Client: How does a binder grip a helical surface where greasy side chains sit right beside acidic ones? My target is the DNA-binding protein HU-alpha from Pseudomonas, and my binder is a nanobody.

Target: MNKKQLINDIAKRAEMTRVEAGFVLNEFLDAVASALIAGERISLVGFGQFTVNHVPKRQGRNPQTGKKITIAARNKPVFKPGKKLKEAVR

Starting nanobody: QVQLVESGGGLVQAGGSLRLSCAASGSIFSDYFVGWYRQAPGKQRDFLAVISTRDDTPYADSVKGRFTISRDNAKNTAYLQMNSLKVEDTAVYYCAAYTLLNPAGKYWGQGTQVTVSS

Predicted starting complex, target first:
């Protein structure tokens, strides 16, 4: 299922046009991104949580040369599925 | 819970303008998407425009460039400015409000009649 197909399904479920449904979907995606950029979490009861994990600086190796390298710290956006969603797809 | 009342409808000549208002009570309007819709006799209700909580405003192609949605959150009111009106714009106009996470759970106004004469 691609984004267009998801918009069509939302439009049907919410009894709205594809234009309005597409706008609502984009607003949801923007809200999640903005919250994560601001260092916040989004918890959706019965579904899961959007959050950011801090991955600290660590040592690794260049896969082509084998030499030691320093891998910089970074922030990683992640989705943590809730129990209900995990059980639904088991 | 939100209660909505539309106003500003009436009779206007083709080429004219009207401004519709959608006044809300019962809840803080700034947390809602607000949309405008219309229904002509014997036709399905059409989407016209919506304004998000961040004031992004998509329009239906049939009204782009002629209609402008806006809101004043301090007054708990949304507006639809309608310019260059055509006889085909004759309909009952409705506003609706909904939250981002429940777009199927719209609160509807009672509607206001707009009649465009040639």

Consultant: It has to cover the nonpolar patch without leaving the acids short of polar partners. The structures and binding effects here are all computed, and none of these nanobodies has been made or assayed. Numbering is sequential along each chain, with no antibody scheme.

The target's patch includes Phe23, Val24 and Phe28, flanked by Glu20, Glu27 and Asp30. The nanobody meets it with all three binding loops, or CDRs, and with framework residues Tyr37 and Phe47. Each step is compared with the template, meaning the best design so far.

Client: What does Thr99Val do in CDR3?

Consultant: It is predicted to diminish binding. Thr99 has no steady contact with the target, yet with valine the complex cannot be placed reliably. Contacts do not explain this, though the hydroxyl may help shape the loop.

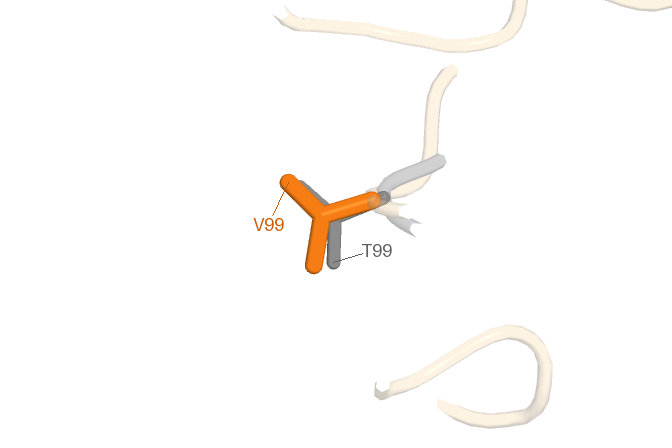
Thr99Val, with the old side chain gray and the new one orange; target residues, blue in these close-ups, are too distant to appear. In every panel, a dashed line is a polar contact in that particular model; the text goes by what most predictions agree on, which may be fewer bonds.

Client: What about Phe33Leu in CDR1 together with Tyr98Gly in CDR3?

Consultant: That is a far poorer predicted binder, with no dependable pose. In the template, Phe33 lies against the target's Phe23, Val24 and Glu27, while Tyr98 touches Val24 and hydrogen-bonds to Glu20. Removing both rings probably hollows out the interface, but this step cannot divide the blame.

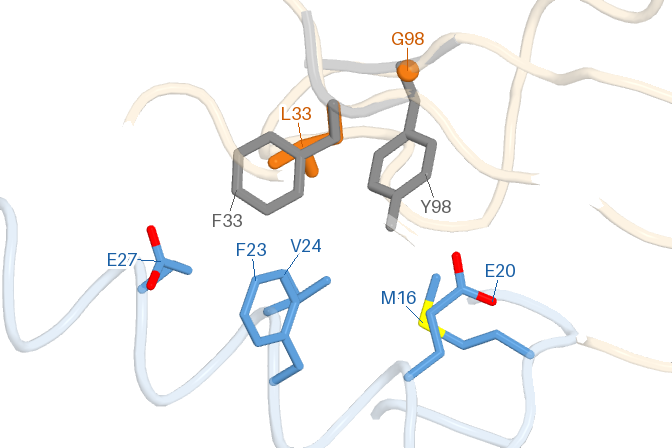
Phe33Leu and Tyr98Gly, laid onto the earlier design's pose, with target Met16, Glu20, Phe23, Val24 and Glu27.

Client: And Leu100Gly, in CDR3?

Consultant: The predicted effect is strongly negative. Leu100 rests on the target's Val24, Glu27 and Phe28, whereas the glycine variant finds no convincing placement. Glycine likely leaves that surface uncovered and may loosen the loop too.

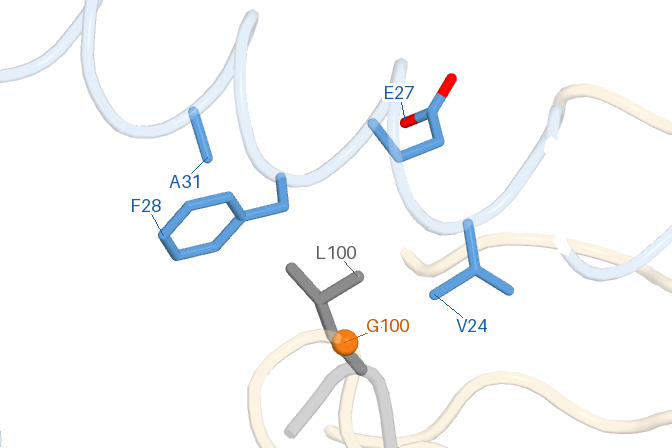
Leu100Gly with target Val24, Glu27, Phe28 and Ala31.

Client: How does Lys106Arg, also in CDR3, fare?

Consultant: It is predicted to boost binding and becomes the template. Lysine only grazes the target's Ala14, Met16 and Glu20. Arginine forms a salt bridge with Glu20, hydrogen-bonds to the backbone of Ala14 and Glu15, and leans on Met16. The nanobody's Tyr98 and Pro103 also gain contact with Met16. Both residues are positive, so the advantage plausibly comes from arginine's broad guanidinium group, which can serve several acceptors at once.

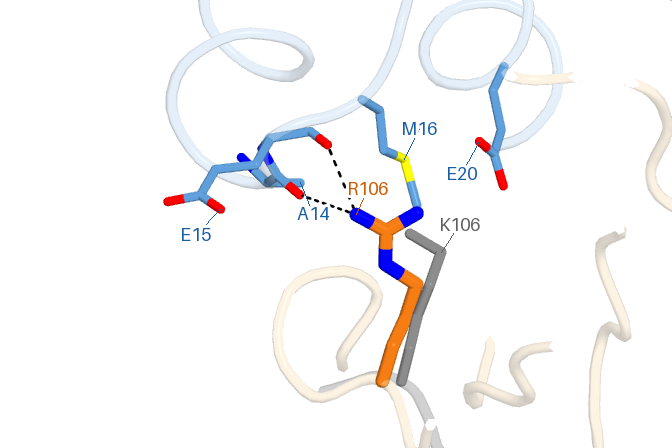
Lys106Arg with target Ala14, Glu15, Met16 and Glu20.

Client: What happens with Asp56Asn in CDR2 plus Gly105Asn in CDR3?

Consultant: The pair gives a better predicted binder, and both mutations join the template. Asp56 touches the target's Phe23 but holds a negative charge near Glu27. Asparagine keeps the Phe23 contact and hydrogen-bonds to Glu27. Position 105 has no lasting target contact before or after. The new hydrogen bond is a tempting explanation, but the mutations arrive together, so neither can be credited alone.

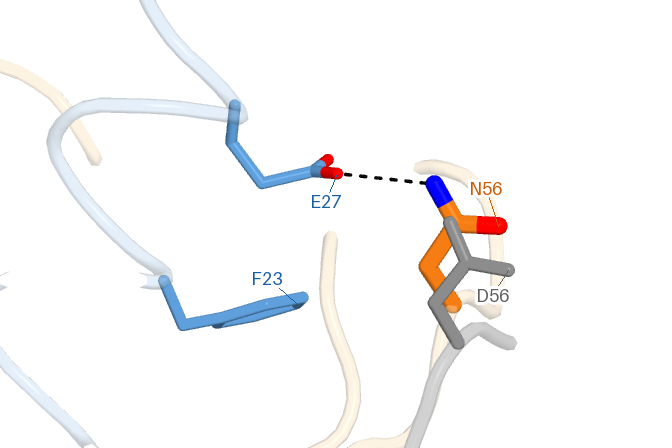
Asp56Asn with target Phe23 and Glu27.

Client: What does Asp55Ser do in CDR2?

Consultant: The predicted effect is neutral, so the template keeps Asp55. Neither side chain engages the target steadily, which may be why removing this charge matters so little.

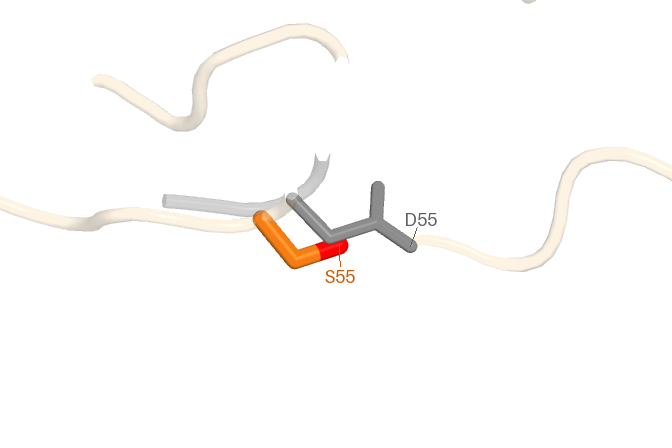
Asp55Ser, with no target residue near enough to draw.

Client: And Leu100Arg in CDR3?

Consultant: It is predicted to diminish binding sharply. Leucine's fit against the target's Val24, Glu27 and Phe28 gives way to an uncertain pose. Although Glu27 offers an opposite charge, the spot is largely nonpolar, and burying a charged group there is probably costly.

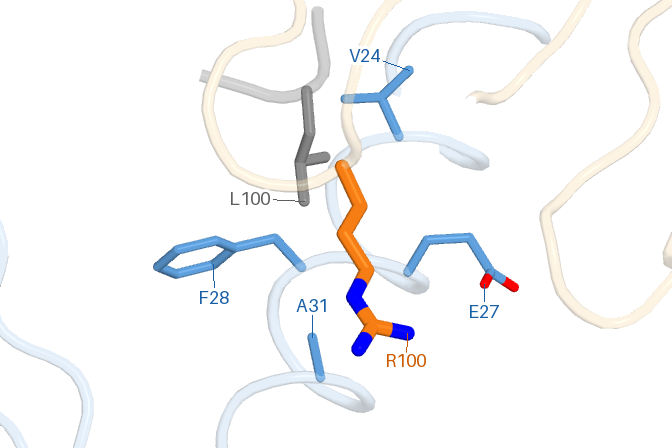
Leu100Arg with target Val24, Glu27, Phe28 and Ala31.

Client: What about Tyr98Thr in the same loop?

Consultant: This is a much poorer predicted binder, and its placement is unreliable. Tyr98 covers the target's Met16 and Val24 while hydrogen-bonding to Glu20. Threonine has a hydroxyl too, but presumably lacks the reach and surface for both jobs. Changing Tyr98 is thus enough to do heavy damage, even with Phe33 intact.

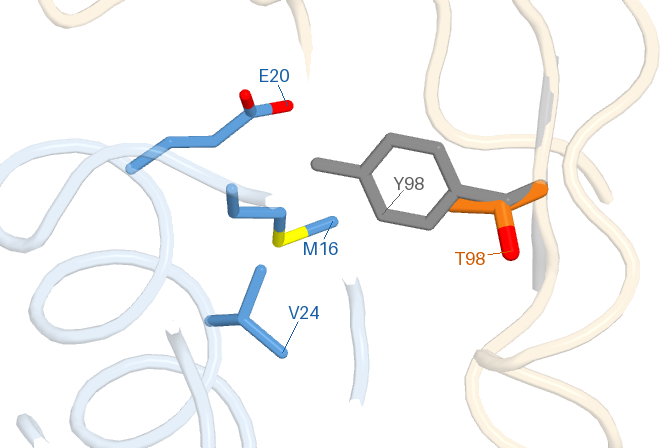
Tyr98Thr, laid onto the earlier design's pose, with target Met16, Glu20 and Val24.

Client: How does Val50His in CDR2 turn out?

Consultant: Its predicted effect is negative. Histidine touches the target's Phe23 as valine does, but the neighboring contacts shift. The nanobody's Phe33 loses Phe23 and Val24, while its Phe47 gains Phe23 and loses Thr17. The larger, more polar ring seems to disturb the packing around it.

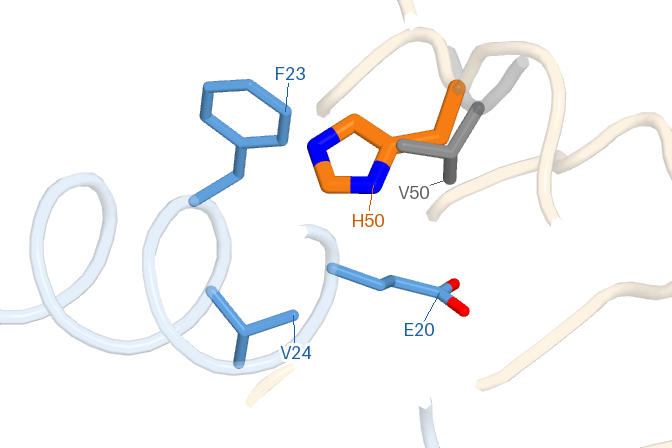
Val50His with target Glu20, Phe23 and Val24.

Client: And Pro58Asn, further along CDR2?

Consultant: That mutation is predicted to boost binding, so it is carried into the template. Proline and asparagine both sit against the target's Phe23, and the contacts leave the gain unexplained. Release from proline's backbone constraint is one possibility, as is a better fit for a small polar group.

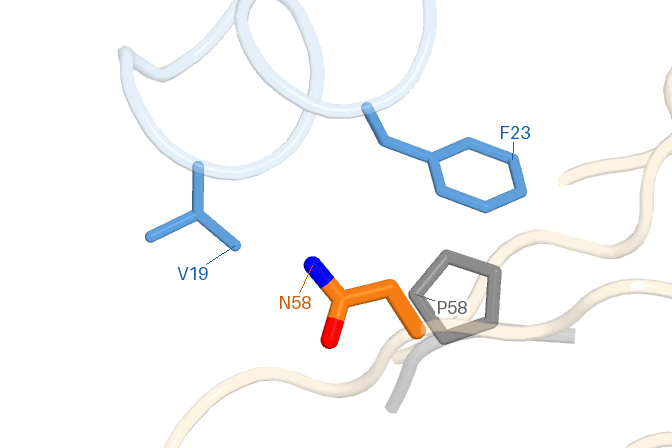
Pro58Asn with target Val19 and Phe23.

Client: What does Leu100Ile do in CDR3?

Consultant: Predicted binding is essentially unchanged, and leucine stays. In this template Leu100 contacts the target's Glu27 and Phe28. Isoleucine does likewise, though the nanobody's Pro103 loses Val24. Similar size and greasiness apparently suffice despite the different branching.

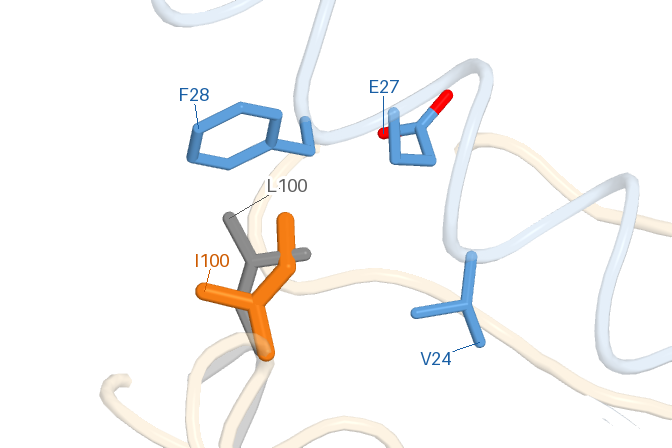
Leu100Ile with target Val24, Glu27 and Phe28.

Client: What about Ser52His with Asn56Glu, both in CDR2?

Consultant: Together they are predicted to diminish binding greatly. His52 preserves serine's contacts with the target's Phe23 and Glu27, including the hydrogen bond to Glu27. Glu56 still touches both residues, but gives up asparagine's hydrogen bond and brings negative charge close to Glu27 and Asp30. Elsewhere on the nanobody, Arg54 loses its salt bridge to Asp30, Leu100 leaves Glu27, and Pro103 leaves Met16. Repulsion from the long acid and crowding by histidine are both plausible, and cannot be separated here.

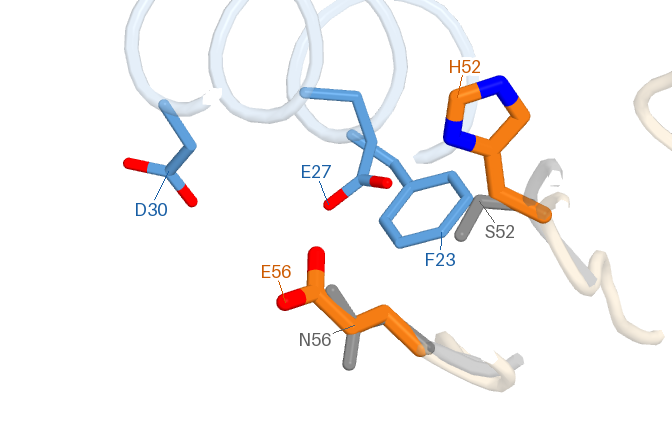
Asn56Glu and Ser52His with target Phe23, Glu27 and Asp30.

Client: And Asn58Asp in that loop?

Consultant: The predicted effect is negligible, and the template retains asparagine. Aspartate has nearly the same shape and keeps the contact with the target's Phe23, suggesting that charge matters little at this position.

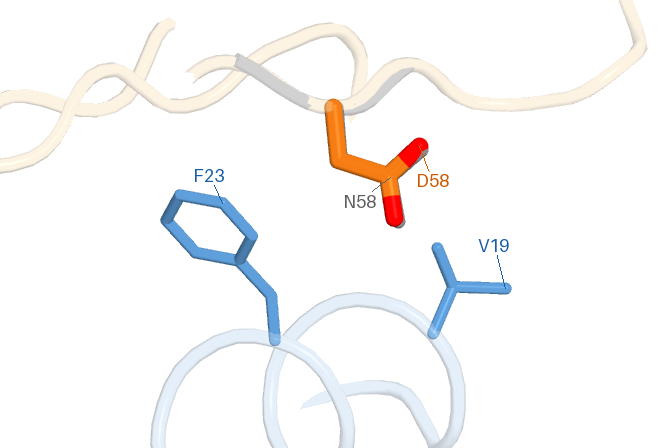
Asn58Asp with target Val19 and Phe23.

Client: How does Leu100Met in CDR3 compare?

Consultant: It is about as good a predicted binder as the template, which stays as it is. Methionine takes over leucine's contacts with the target's Glu27 and Phe28. The nanobody's Arg106 gains packing against Met16, while Pro103 loses Val24. A flexible nonpolar chain seems an adequate substitute.

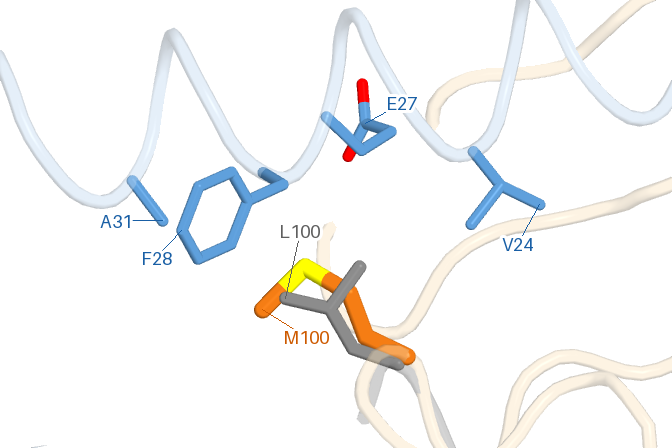
Leu100Met with target Val24, Glu27, Phe28 and Ala31.

Client: What happens with Asn58Pro in CDR2 and Ala104Val in CDR3?

Consultant: The predicted effect is heavily negative. Pro58 still meets the target's Phe23, and Val104 adds Arg13 to alanine's contact with Ala14. The nanobody's Arg106 gains Met16, but Asn56 loses its packing on Glu27. Restoring proline undoes an earlier gain, which likely explains part of the drop. Valine's bulk may add to it, and its extra contact does not rescue the design.

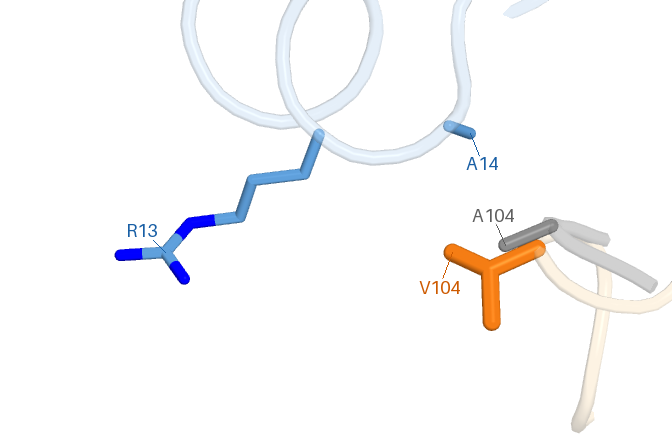
Ala104Val with target Arg13 and Ala14.

Client: And Asn56Asp alone, in CDR2?

Consultant: Predicted binding holds about level, so Asn56 remains. Aspartate still touches the target's Phe23 and Glu27, but replaces the hydrogen bond with a like charge near Glu27. Meanwhile the nanobody's Tyr98 gains packing on Glu20. This reversal weakens the idea that Asn56 drives the earlier paired gain. Asn105 may contribute, although the template has changed since that step.

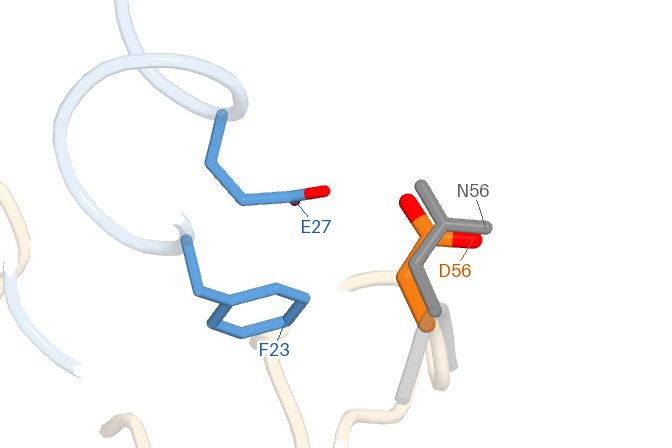
Asn56Asp with target Phe23 and Glu27.

Client: What does Leu100Phe do in CDR3?

Consultant: It makes a poorer predicted binder. Phenylalanine keeps leucine's contact with the target's Phe28 but drops Glu27. The nanobody's Leu101 also loses Phe28, and Pro103 loses Val24. The rigid ring probably fits less well than an aliphatic chain and displaces its neighbor.

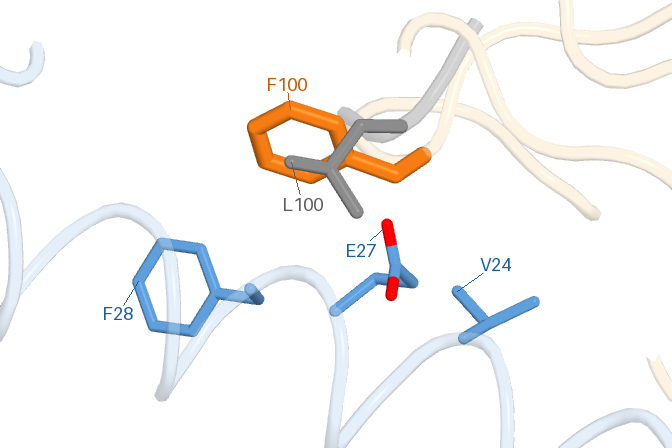
Leu100Phe with target Val24, Glu27 and Phe28.

Client: And Tyr59Asp, in CDR2?

Consultant: The predicted effect is roughly nil, and tyrosine is kept. Tyr59 only brushes the target's Val19, and aspartate has no steady contact. The nanobody's Arg106 gains Met16, while Arg54 loses its salt bridge to Asp30. Position 59 appears peripheral.

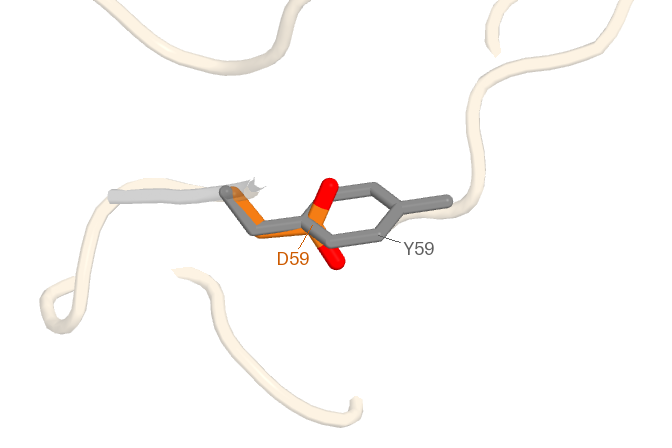
Tyr59Asp, with no target residue close enough to be shown.

Client: Which design comes out best?

Consultant: The template carrying Asp56Asn, Pro58Asn, Gly105Asn and Lys106Arg. It is a far better predicted binder than the starting nanobody, and its interface is modelled with confidence.

Best design: QVQLVESGGGLVQAGGSLRLSCAASGSIFSDYFVGWYRQAPGKQRDFLAVISTRDNTNYADSVKGRFTISRDNAKNTAYLQMNSLKVEDTAVYYCAAYTLLNPANRYWGQGTQVTVSS

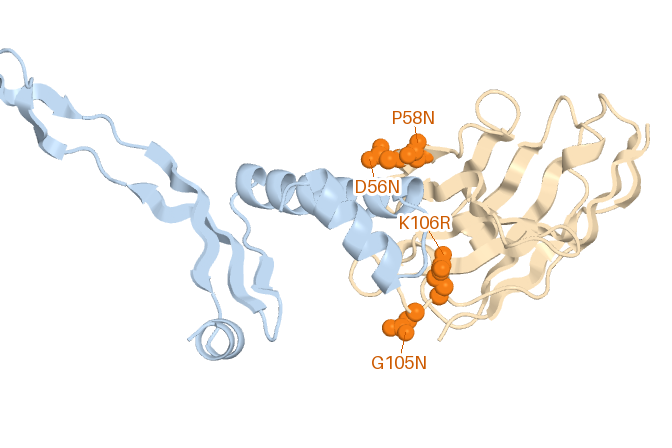
The whole final complex, with the target pale blue, the binder pale orange and side chains that differ from the start as orange spheres.

Client: So what does this target want from a binder?

Consultant: The predictions favor close nonpolar packing bordered by polar partners for the acids. On the nanobody, Phe33 and a compact Val50 cover the target's Phe23. Tyr98 supplies a ring for Met16 and Val24 and a hydrogen bond to Glu20. Position 100 needs a medium-sized nonpolar chain, whether leucine, isoleucine or methionine, to meet Phe28 alongside Leu101.

Around that core, the predictions favor arginine at 106, joining Tyr37 and Tyr98 at the target's Glu20 while reaching the backbone of Ala14 and Glu15. Ser52 and Arg54 partner Glu27, and Arg54 also pairs with Asp30. Asparagine or aspartate serves at 56 and 58, while the changes tried at 55 and 59 make little difference.

The predictions argue against shrinking Tyr98, and against glycine, arginine or phenylalanine at 100, histidine at 50, proline at 58 and valine at 99. His52 with Glu56 is disfavored as a pair, and Val104 is suspect, though it appears only alongside Pro58.